Substitutions in an antibody Fv modelled against a DUF47 domain-containing protein

The target was a DUF47 domain-containing protein from Bacillota, with the sequence: MGWNLKPKEDKFYELFRDSSEIVCSGATVLLDAMDEYERMPEKLVEINRLEDEGDSVIQTILDKLNQTFLTPFDREDIYTLARELDRILDHIHGTIEKMVLYRTGRPTSDVRELAAVLLKATEEIKQVILKLEDLKANYDQVLQRCEMIKQFENKGDHLYRLGVATLFDQVKDPIEVIKWKEVYEHLETALDHCEDVANLLKGVALKYA

The starting Fv, numbered sequentially along each chain, was: VH: EVQLVESGGGLIQPGGSLRLSCAASGLRIRRKKMHWVRQAPGKGLEWVSVLDKDGETNYADSVKGRFTISRNNSKNTLYLQMNSLRAEDTAIYYCARIRTPNSNSWGQGTLVTVSS VL: DIQMTQSPSSVSASVGDRVTITCRASQGNLGLLAWYQQKPGKAPQLLIYAASYLQSGVPPRFSGSGSGTDFTLTITSLQPEDFASYYCQQFDLSGRATFGGGTKVEIK

Predicted starting complex, target first:
Amino acid sequence: MGWNLKPKEDKFYELFRDSSEIVCSGATVLLDAMDEYERMPEKLVEINRLEDEGDSVIQTILDKLNQTFLTPFDREDIYTLARELDRILDHIHGTIEKMVLYRTGRPTSDVRELAAVLLKATEEIKQVILKLEDLKANYDQVLQRCEMIKQFENKGDHLYRLGVATLFDQVKDPIEVIKWKEVYEHLETALDHCEDVANLLKGVALKYA
Amino acid sequence: EVQLVESGGGLIQPGGSLRLSCAASGLRIRRKKMHWVRQAPGKGLEWVSVLDKDGETNYADSVKGRFTISRNNSKNTLYLQMNSLRAEDTAIYYCARIRTPNSNSWGQGTLVTVSS
Amino acid sequence: DIQMTQSPSSVSASVGDRVTITCRASQGNLGLLAWYQQKPGKAPQLLIYAASYLQSGVPPRFSGSGSGTDFTLTITSLQPEDFASYYCQQFDLSGRATFGGGTKVEIK
């Protein structure tokens, strides 16, 4: 009876919850930065702090993965989830950093909406991660929320394509086009990573439900 | 707390080579922007090189083609390979994490003296 | 490339004096100008970031101001520990850092 027991590694679930909370906090700082452009240097200080905290949590996950023989789900999936969460935060940081470095000015409503969509996607990722400890009980919710993340990524892709098309159509200064295109690219890439997380977590649910 | 410790400095003849090391603790340098900054005796600070989080590099014009920045993630160590050294390369070399706007960690430096 | 012109190169001052150091950038402000203090034999220490924000632990007698291309560091009542060299610094878009030439604040 006992030789099929899995190790009690609730520390992985706790660490992923911590990481997902930090990512949500980063997306919140980003959306606030869109509304408060004049305070962008202060927002960059805050996102730097969150990136350091997130990196510490991710490094703890990776160190623990090397020390643990039996893991709650596939080691490759644990590594990939950690990496993808780190990448989301990297691009949130890149968005804020580029807006400061390029002196872009206040974002359009389209750019703000893309940041809002990203926040919603990170909130759903957090909810899925909270449900990973009991996939049998939470299977349908996990799948539903992963589909919601996909829908947010689809909305973000539409906003990205329309926004970039508008840049090329209506903005005459090619330097301004390049600056804003890079901002759009960071935001869309963050959402692409959110979708990659959703696809990974859907796969974990299918393996272990 | 972050600590950066440089080593590998010393006396070398013009045309020689040295490799500087910067051992980090309290910070994993993997995917971190890292800098080398130098200061000639009695002079100001001069930026030398950066290695960014994606592995892209940039160099001051005075050292381009002669110096190479790199890192070893498993040893948590940043390097500066210095070739074809000249007298004007004589300086204290600092390893630094300079992250805009306010994240700053510096080593105490290692002296490189280039003279015949 | 951003060039940073810092003045004066040195100043002799007494304890209690007001000291003003200026930094002019060759290109417009990115909002990320930093001021560093360096004591002899020590690594530089960040003093002010984003032109006017004090780093944690920096006494309020230090202040930074300026925008565009012209920036100022002010010490309103010089203390014995403030005798040091001061540098301004900015990054360009390629990630290169540029430092001003420095200002040495010496005891009169």

All structures were computed rather than measured, so every effect on binding is a prediction.

In the first trial, light-chain L93Y ranked lower than the starting design. Leu93, in CDR-L3, had packed against target Leu101 and Tyr102. The tyrosine variant could not be placed reliably on the target, so its contacts gave no explanation. The starting design remained the template, the running best on which each trial was built.

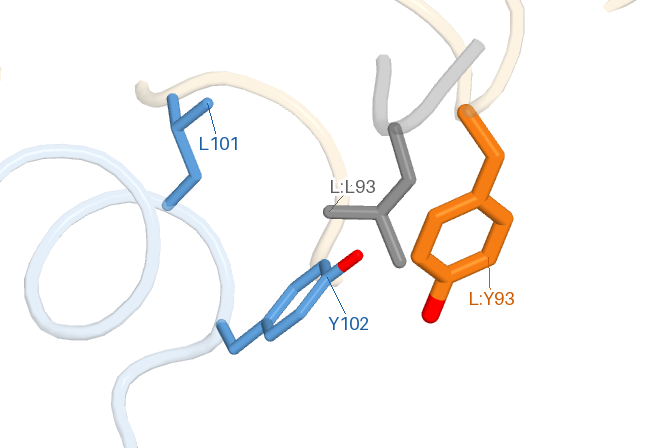
Light-chain L93Y near target Leu101 and Tyr102, with the old side chain in gray, the new one in orange and target residues in blue. Throughout, dashed lines are the polar contacts of just the one model drawn; some don't hold up in repeat predictions, and the text doesn't count them.

Heavy-chain P101A outperformed the template in silico by a wide margin and was carried forward. In CDR-H3, Pro101 had rested on target Leu44 and Val45, whereas alanine touched only Leu44. The pose shifted, and the backbone of heavy-chain Thr100 lost its hydrogen bond to target Asn48. These losses did not explain the gain, but removing the rigid proline ring may have let the loop settle more favorably.

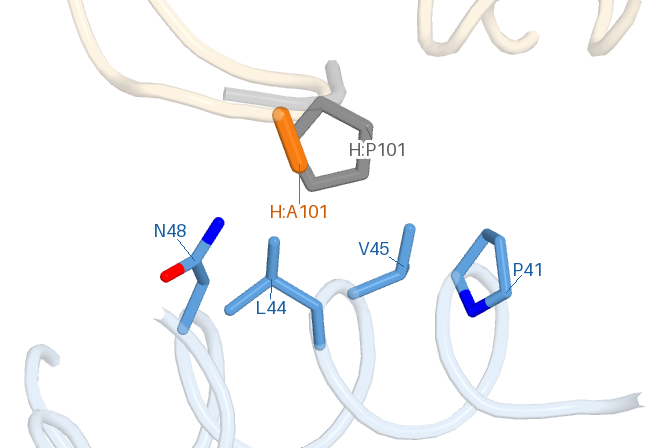
Heavy-chain P101A with target Pro41, Leu44, Val45 and Asn48.

Heavy-chain R99N was a much poorer predicted binder. Arg99, also in CDR-H3, had formed salt bridges with target Glu51 and Asp52 while packing against and hydrogen-bonding to Asn48. The short, neutral asparagine only grazed Asn48. A new salt bridge from heavy-chain Arg30 to target Asp55 did not compensate, suggesting that this acidic patch called for a long, positively charged side chain.

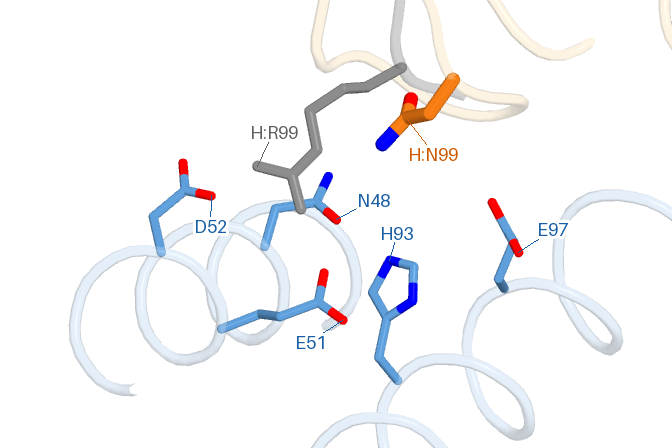
Heavy-chain R99N with target Asn48, Glu51, Asp52, His93 and Glu97.

Light-chain L32I, in CDR-L1, underperformed in silico. Isoleucine kept leucine's contact with target Val100 and also reached Leu101, as did heavy-chain Thr100, but light-chain Ala50 lost its packing against target Pro41. Branching closer to the backbone may have disturbed the fit nearby.

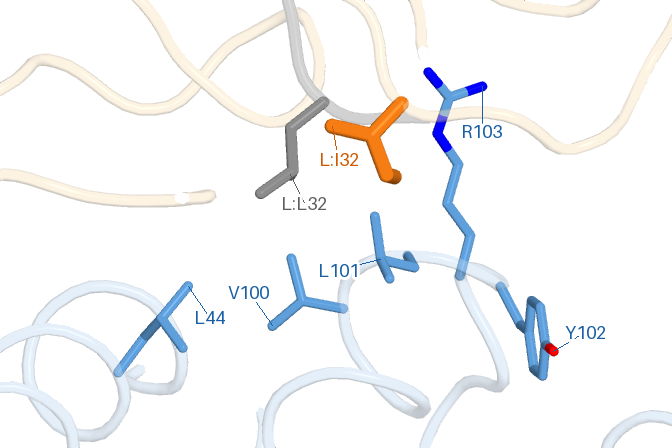
Light-chain L32I with target Leu44, Val100, Leu101, Tyr102 and Arg103.

At the same position, light-chain L32Q was expected to hurt binding. Glutamine still lay against target Val100, and heavy-chain Arg30 gained a salt bridge to target Asp55. The contacts showed no obvious loss, though a polar amide was plausibly a poorer partner for valine than leucine had been.

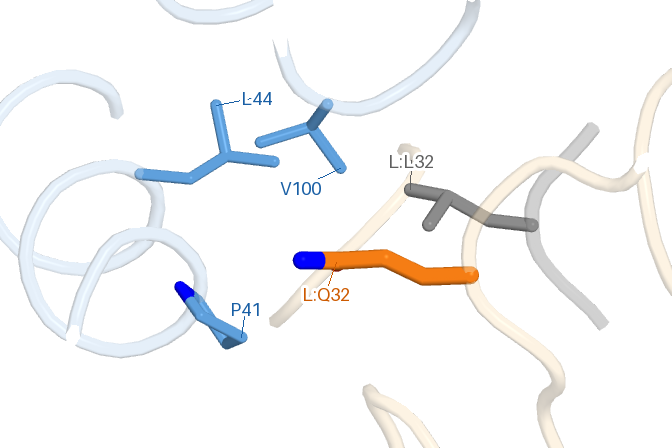
Light-chain L32Q with target Pro41, Leu44 and Val100.

Heavy-chain T100K, in CDR-H3, ranked far lower than the template. Thr100 had packed against and hydrogen-bonded to target Glu97, and lysine replaced that bond with a salt bridge. The pose shifted, with heavy-chain Arg30 gaining a hydrogen bond to target Gln59 and heavy-chain Arg31 losing its packing on target Arg87. Fitting a long, charged side chain close to the target's nonpolar residues may have cost more than the ion pair returned.

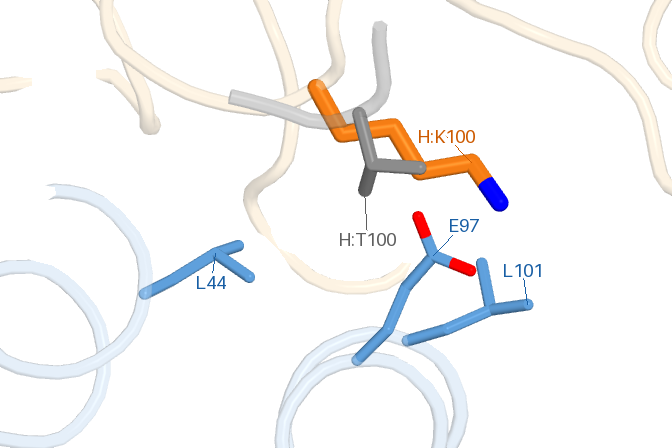
Heavy-chain T100K with target Leu44, Glu97 and Leu101.

Heavy-chain R31K gave a poorer predicted binder. Arg31, in CDR-H1, had formed a salt bridge with target Asp90 and packed against target Arg87 despite their like charges. Lysine paired with both Asp86 and Asp90 but gave up that packing. Arginine's flat guanidinium group can stack against another arginine, which may have mattered more than an extra salt bridge.

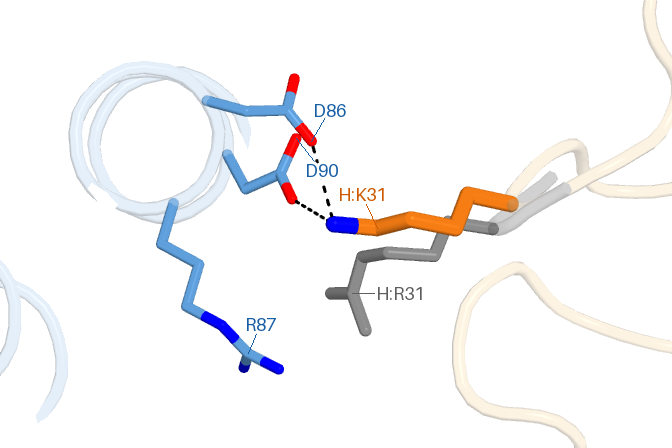
Heavy-chain R31K with target Asp86, Arg87 and Asp90.

The charge reversal heavy-chain R31D underperformed heavily in silico. Aspartate formed a salt bridge with target Arg87, but the packing and the pairing with Asp90 were lost, and heavy-chain Arg30 came near the like-charged target Arg83. With target Asp86 and Asp90 close by, the site appeared to favor a positive residue overall.

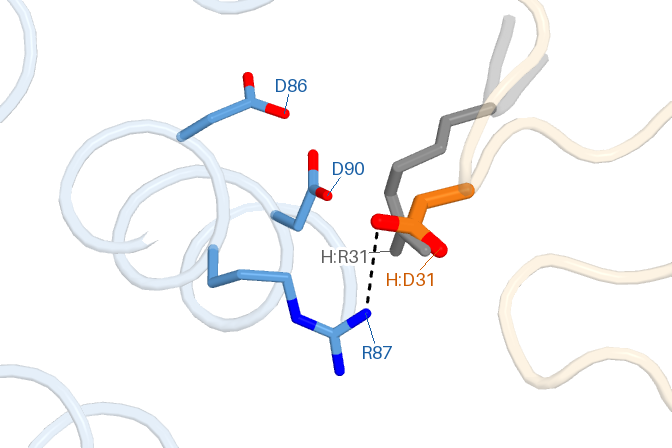
Heavy-chain R31D with target Asp86, Arg87 and Asp90.

Light-chain F91L, in CDR-L3, ranked lower. Both side chains made only glancing contact with target Leu101, but light-chain Ala50 lost its packing on target Pro41 in the variant. The aromatic ring may have supported the neighboring loops, although the contacts did not establish this.

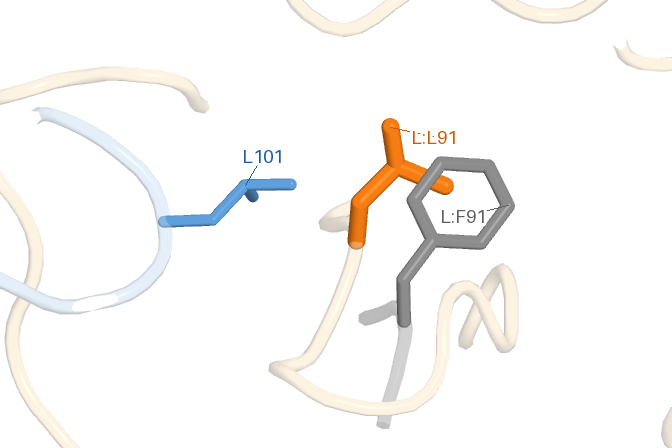
Light-chain F91L with target Leu101.

Light-chain Y49P was expected to hurt binding severely. Tyr49, a framework residue, had packed against target Val45, and no dependable pose emerged for the variant. Proline removed the aromatic surface and may also have distorted the backbone leading into CDR-L2.

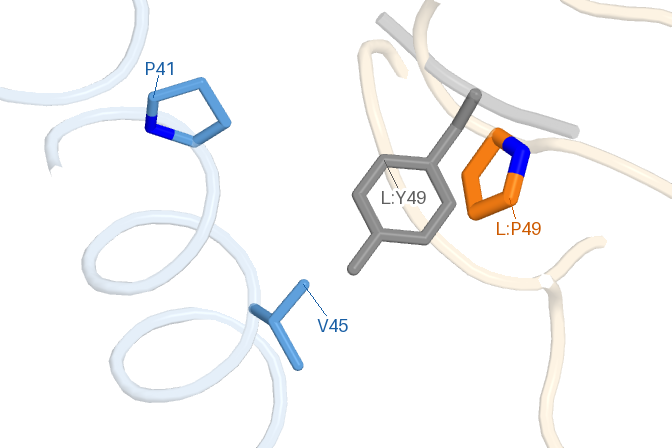
Light-chain Y49P, laid onto the template's pose, with target Pro41 and Val45.

Heavy-chain K33R was a better predicted binder and joined P101A in the template. Lys33, in CDR-H1, had made no consistent contact with the target, whereas arginine formed a salt bridge with Glu97. Along the same loop, Arg28 gained a backbone hydrogen bond to target Asp55, and Arg31 and Lys32 gained packing on target Asp90 and Glu51, respectively. Reaching Glu97 may have helped seat the whole loop.

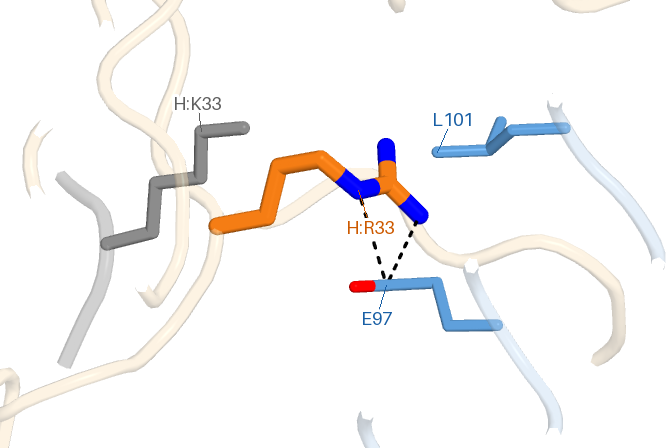
Heavy-chain K33R with target Glu97 and Leu101.

Heavy-chain T100L outperformed this template in silico and was also retained. In this background, Thr100 had packed against target Leu44 and Val100. Leucine kept those contacts and extended to Glu97 and Leu101, while light-chain Leu32 lost its contact with Val100. The larger aliphatic side chain probably filled this mostly hydrophobic patch more completely.

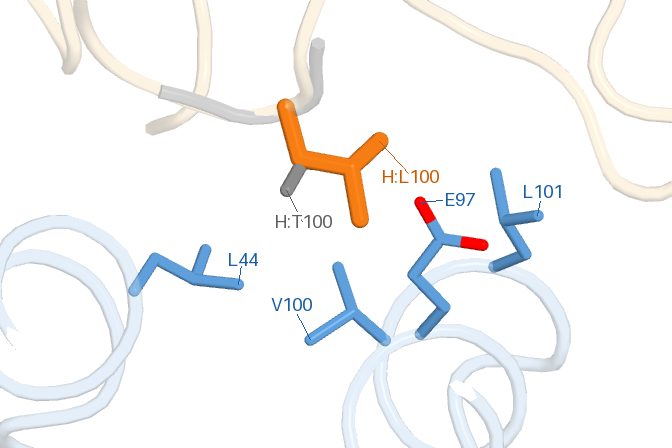
Heavy-chain T100L with target Leu44, Glu97, Val100 and Leu101.

Heavy-chain L100H ranked far below the updated template. Histidine still touched target Leu44, Glu97 and Leu101 but left Val100, which light-chain Leu32 contacted again. Heavy-chain Arg31 and Lys53 lost packing on target Asp90, as did heavy-chain Lys32 on Glu51. Gains elsewhere, including a hydrogen bond from heavy-chain Arg99 to target Asn48, did not offset this. Like lysine, the polar ring seemed ill-suited to the patch.

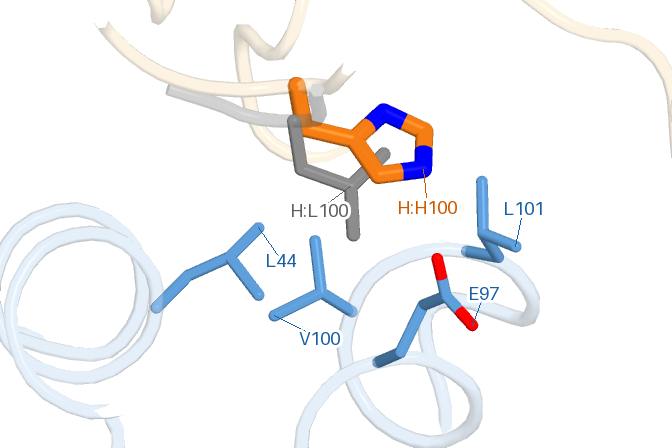
Heavy-chain L100H with target Leu44, Glu97, Val100 and Leu101.

Light-chain L32F was a poorer predicted binder. Leu32 by then rested on target Pro41 and Leu44. Phenylalanine added Met40 and Val100, and light-chain Tyr53 gained packing on target Pro41 and Glu42. However, heavy-chain Leu100 lost contact with target Leu101, and heavy-chain Lys53 lost packing on target Asp90 and Gly94. The bulkier ring may have made its contacts at the heavy chain's expense.

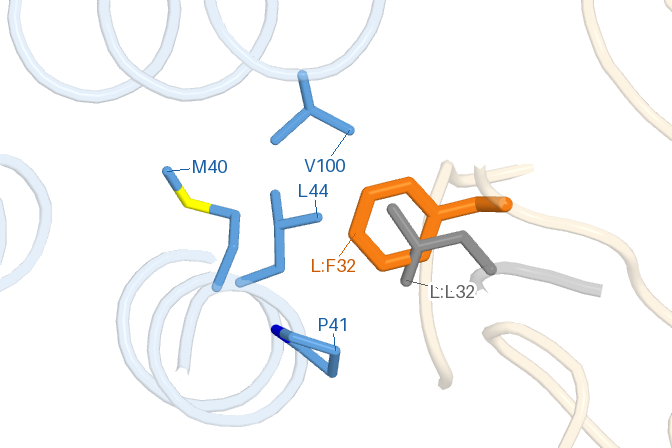
Light-chain L32F with target Met40, Pro41, Leu44 and Val100.

Heavy-chain R33N ranked about level with the template, which was kept. Asparagine replaced the salt bridge to target Glu97 with a hydrogen bond, while heavy-chain Lys53 traded its salt bridge to target Glu51 for a hydrogen bond to the Asp90 backbone. Because Lys33 had been charged yet made no stable contact, engaging Glu97 seemed to matter more than charge itself.

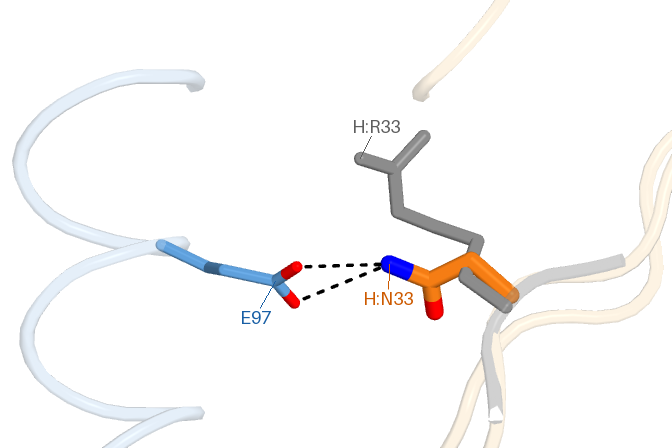
Heavy-chain R33N with target Glu97.

The best design carried heavy-chain K33R+T100L+P101A, ranked far higher than the starting design and had a confidently predicted interface. Its sequence was: VH: EVQLVESGGGLIQPGGSLRLSCAASGLRIRRKRMHWVRQAPGKGLEWVSVLDKDGETNYADSVKGRFTISRNNSKNTLYLQMNSLRAEDTAIYYCARIRLANSNSWGQGTLVTVSS VL: DIQMTQSPSSVSASVGDRVTITCRASQGNLGLLAWYQQKPGKAPQLLIYAASYLQSGVPPRFSGSGSGTDFTLTITSLQPEDFASYYCQQFDLSGRATFGGGTKVEIK

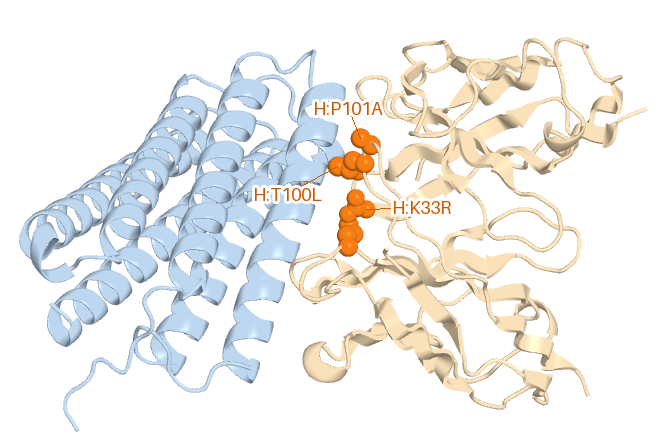
The whole final complex, with the target in pale blue, the binder in pale orange and side chains that differ from the start as orange spheres.

Overall, the predictions favored a binder that met the target's acidic helical surface with basic residues and its adjoining hydrophobic patch with well-fitted nonpolar ones. On the heavy chain, they favored Arg99 against target Glu51 and Asp52, Arg31 against Arg87 and Asp90, and arginine or asparagine at position 33 to engage Glu97. Heavy-chain Arg28, Lys32, Lys53 and Arg97 added salt bridges in the final model but were not varied. The target patch of Leu44, Val100 and Leu101 was best served by heavy-chain Leu100, with alanine preferred to proline at the next position. On the light chain, the predictions favored keeping Leu32 on target Pro41 and Leu44, Tyr49 on Val45, Phe91 on Leu101 and Leu93 on Tyr102.

The predictions most strongly disfavored lysine or histidine at heavy-chain position 100, asparagine in place of heavy-chain Arg99, aspartate in place of heavy-chain Arg31, and proline at light-chain position 49. An added salt bridge or broader packing often failed to improve the ranking when contacts elsewhere were lost.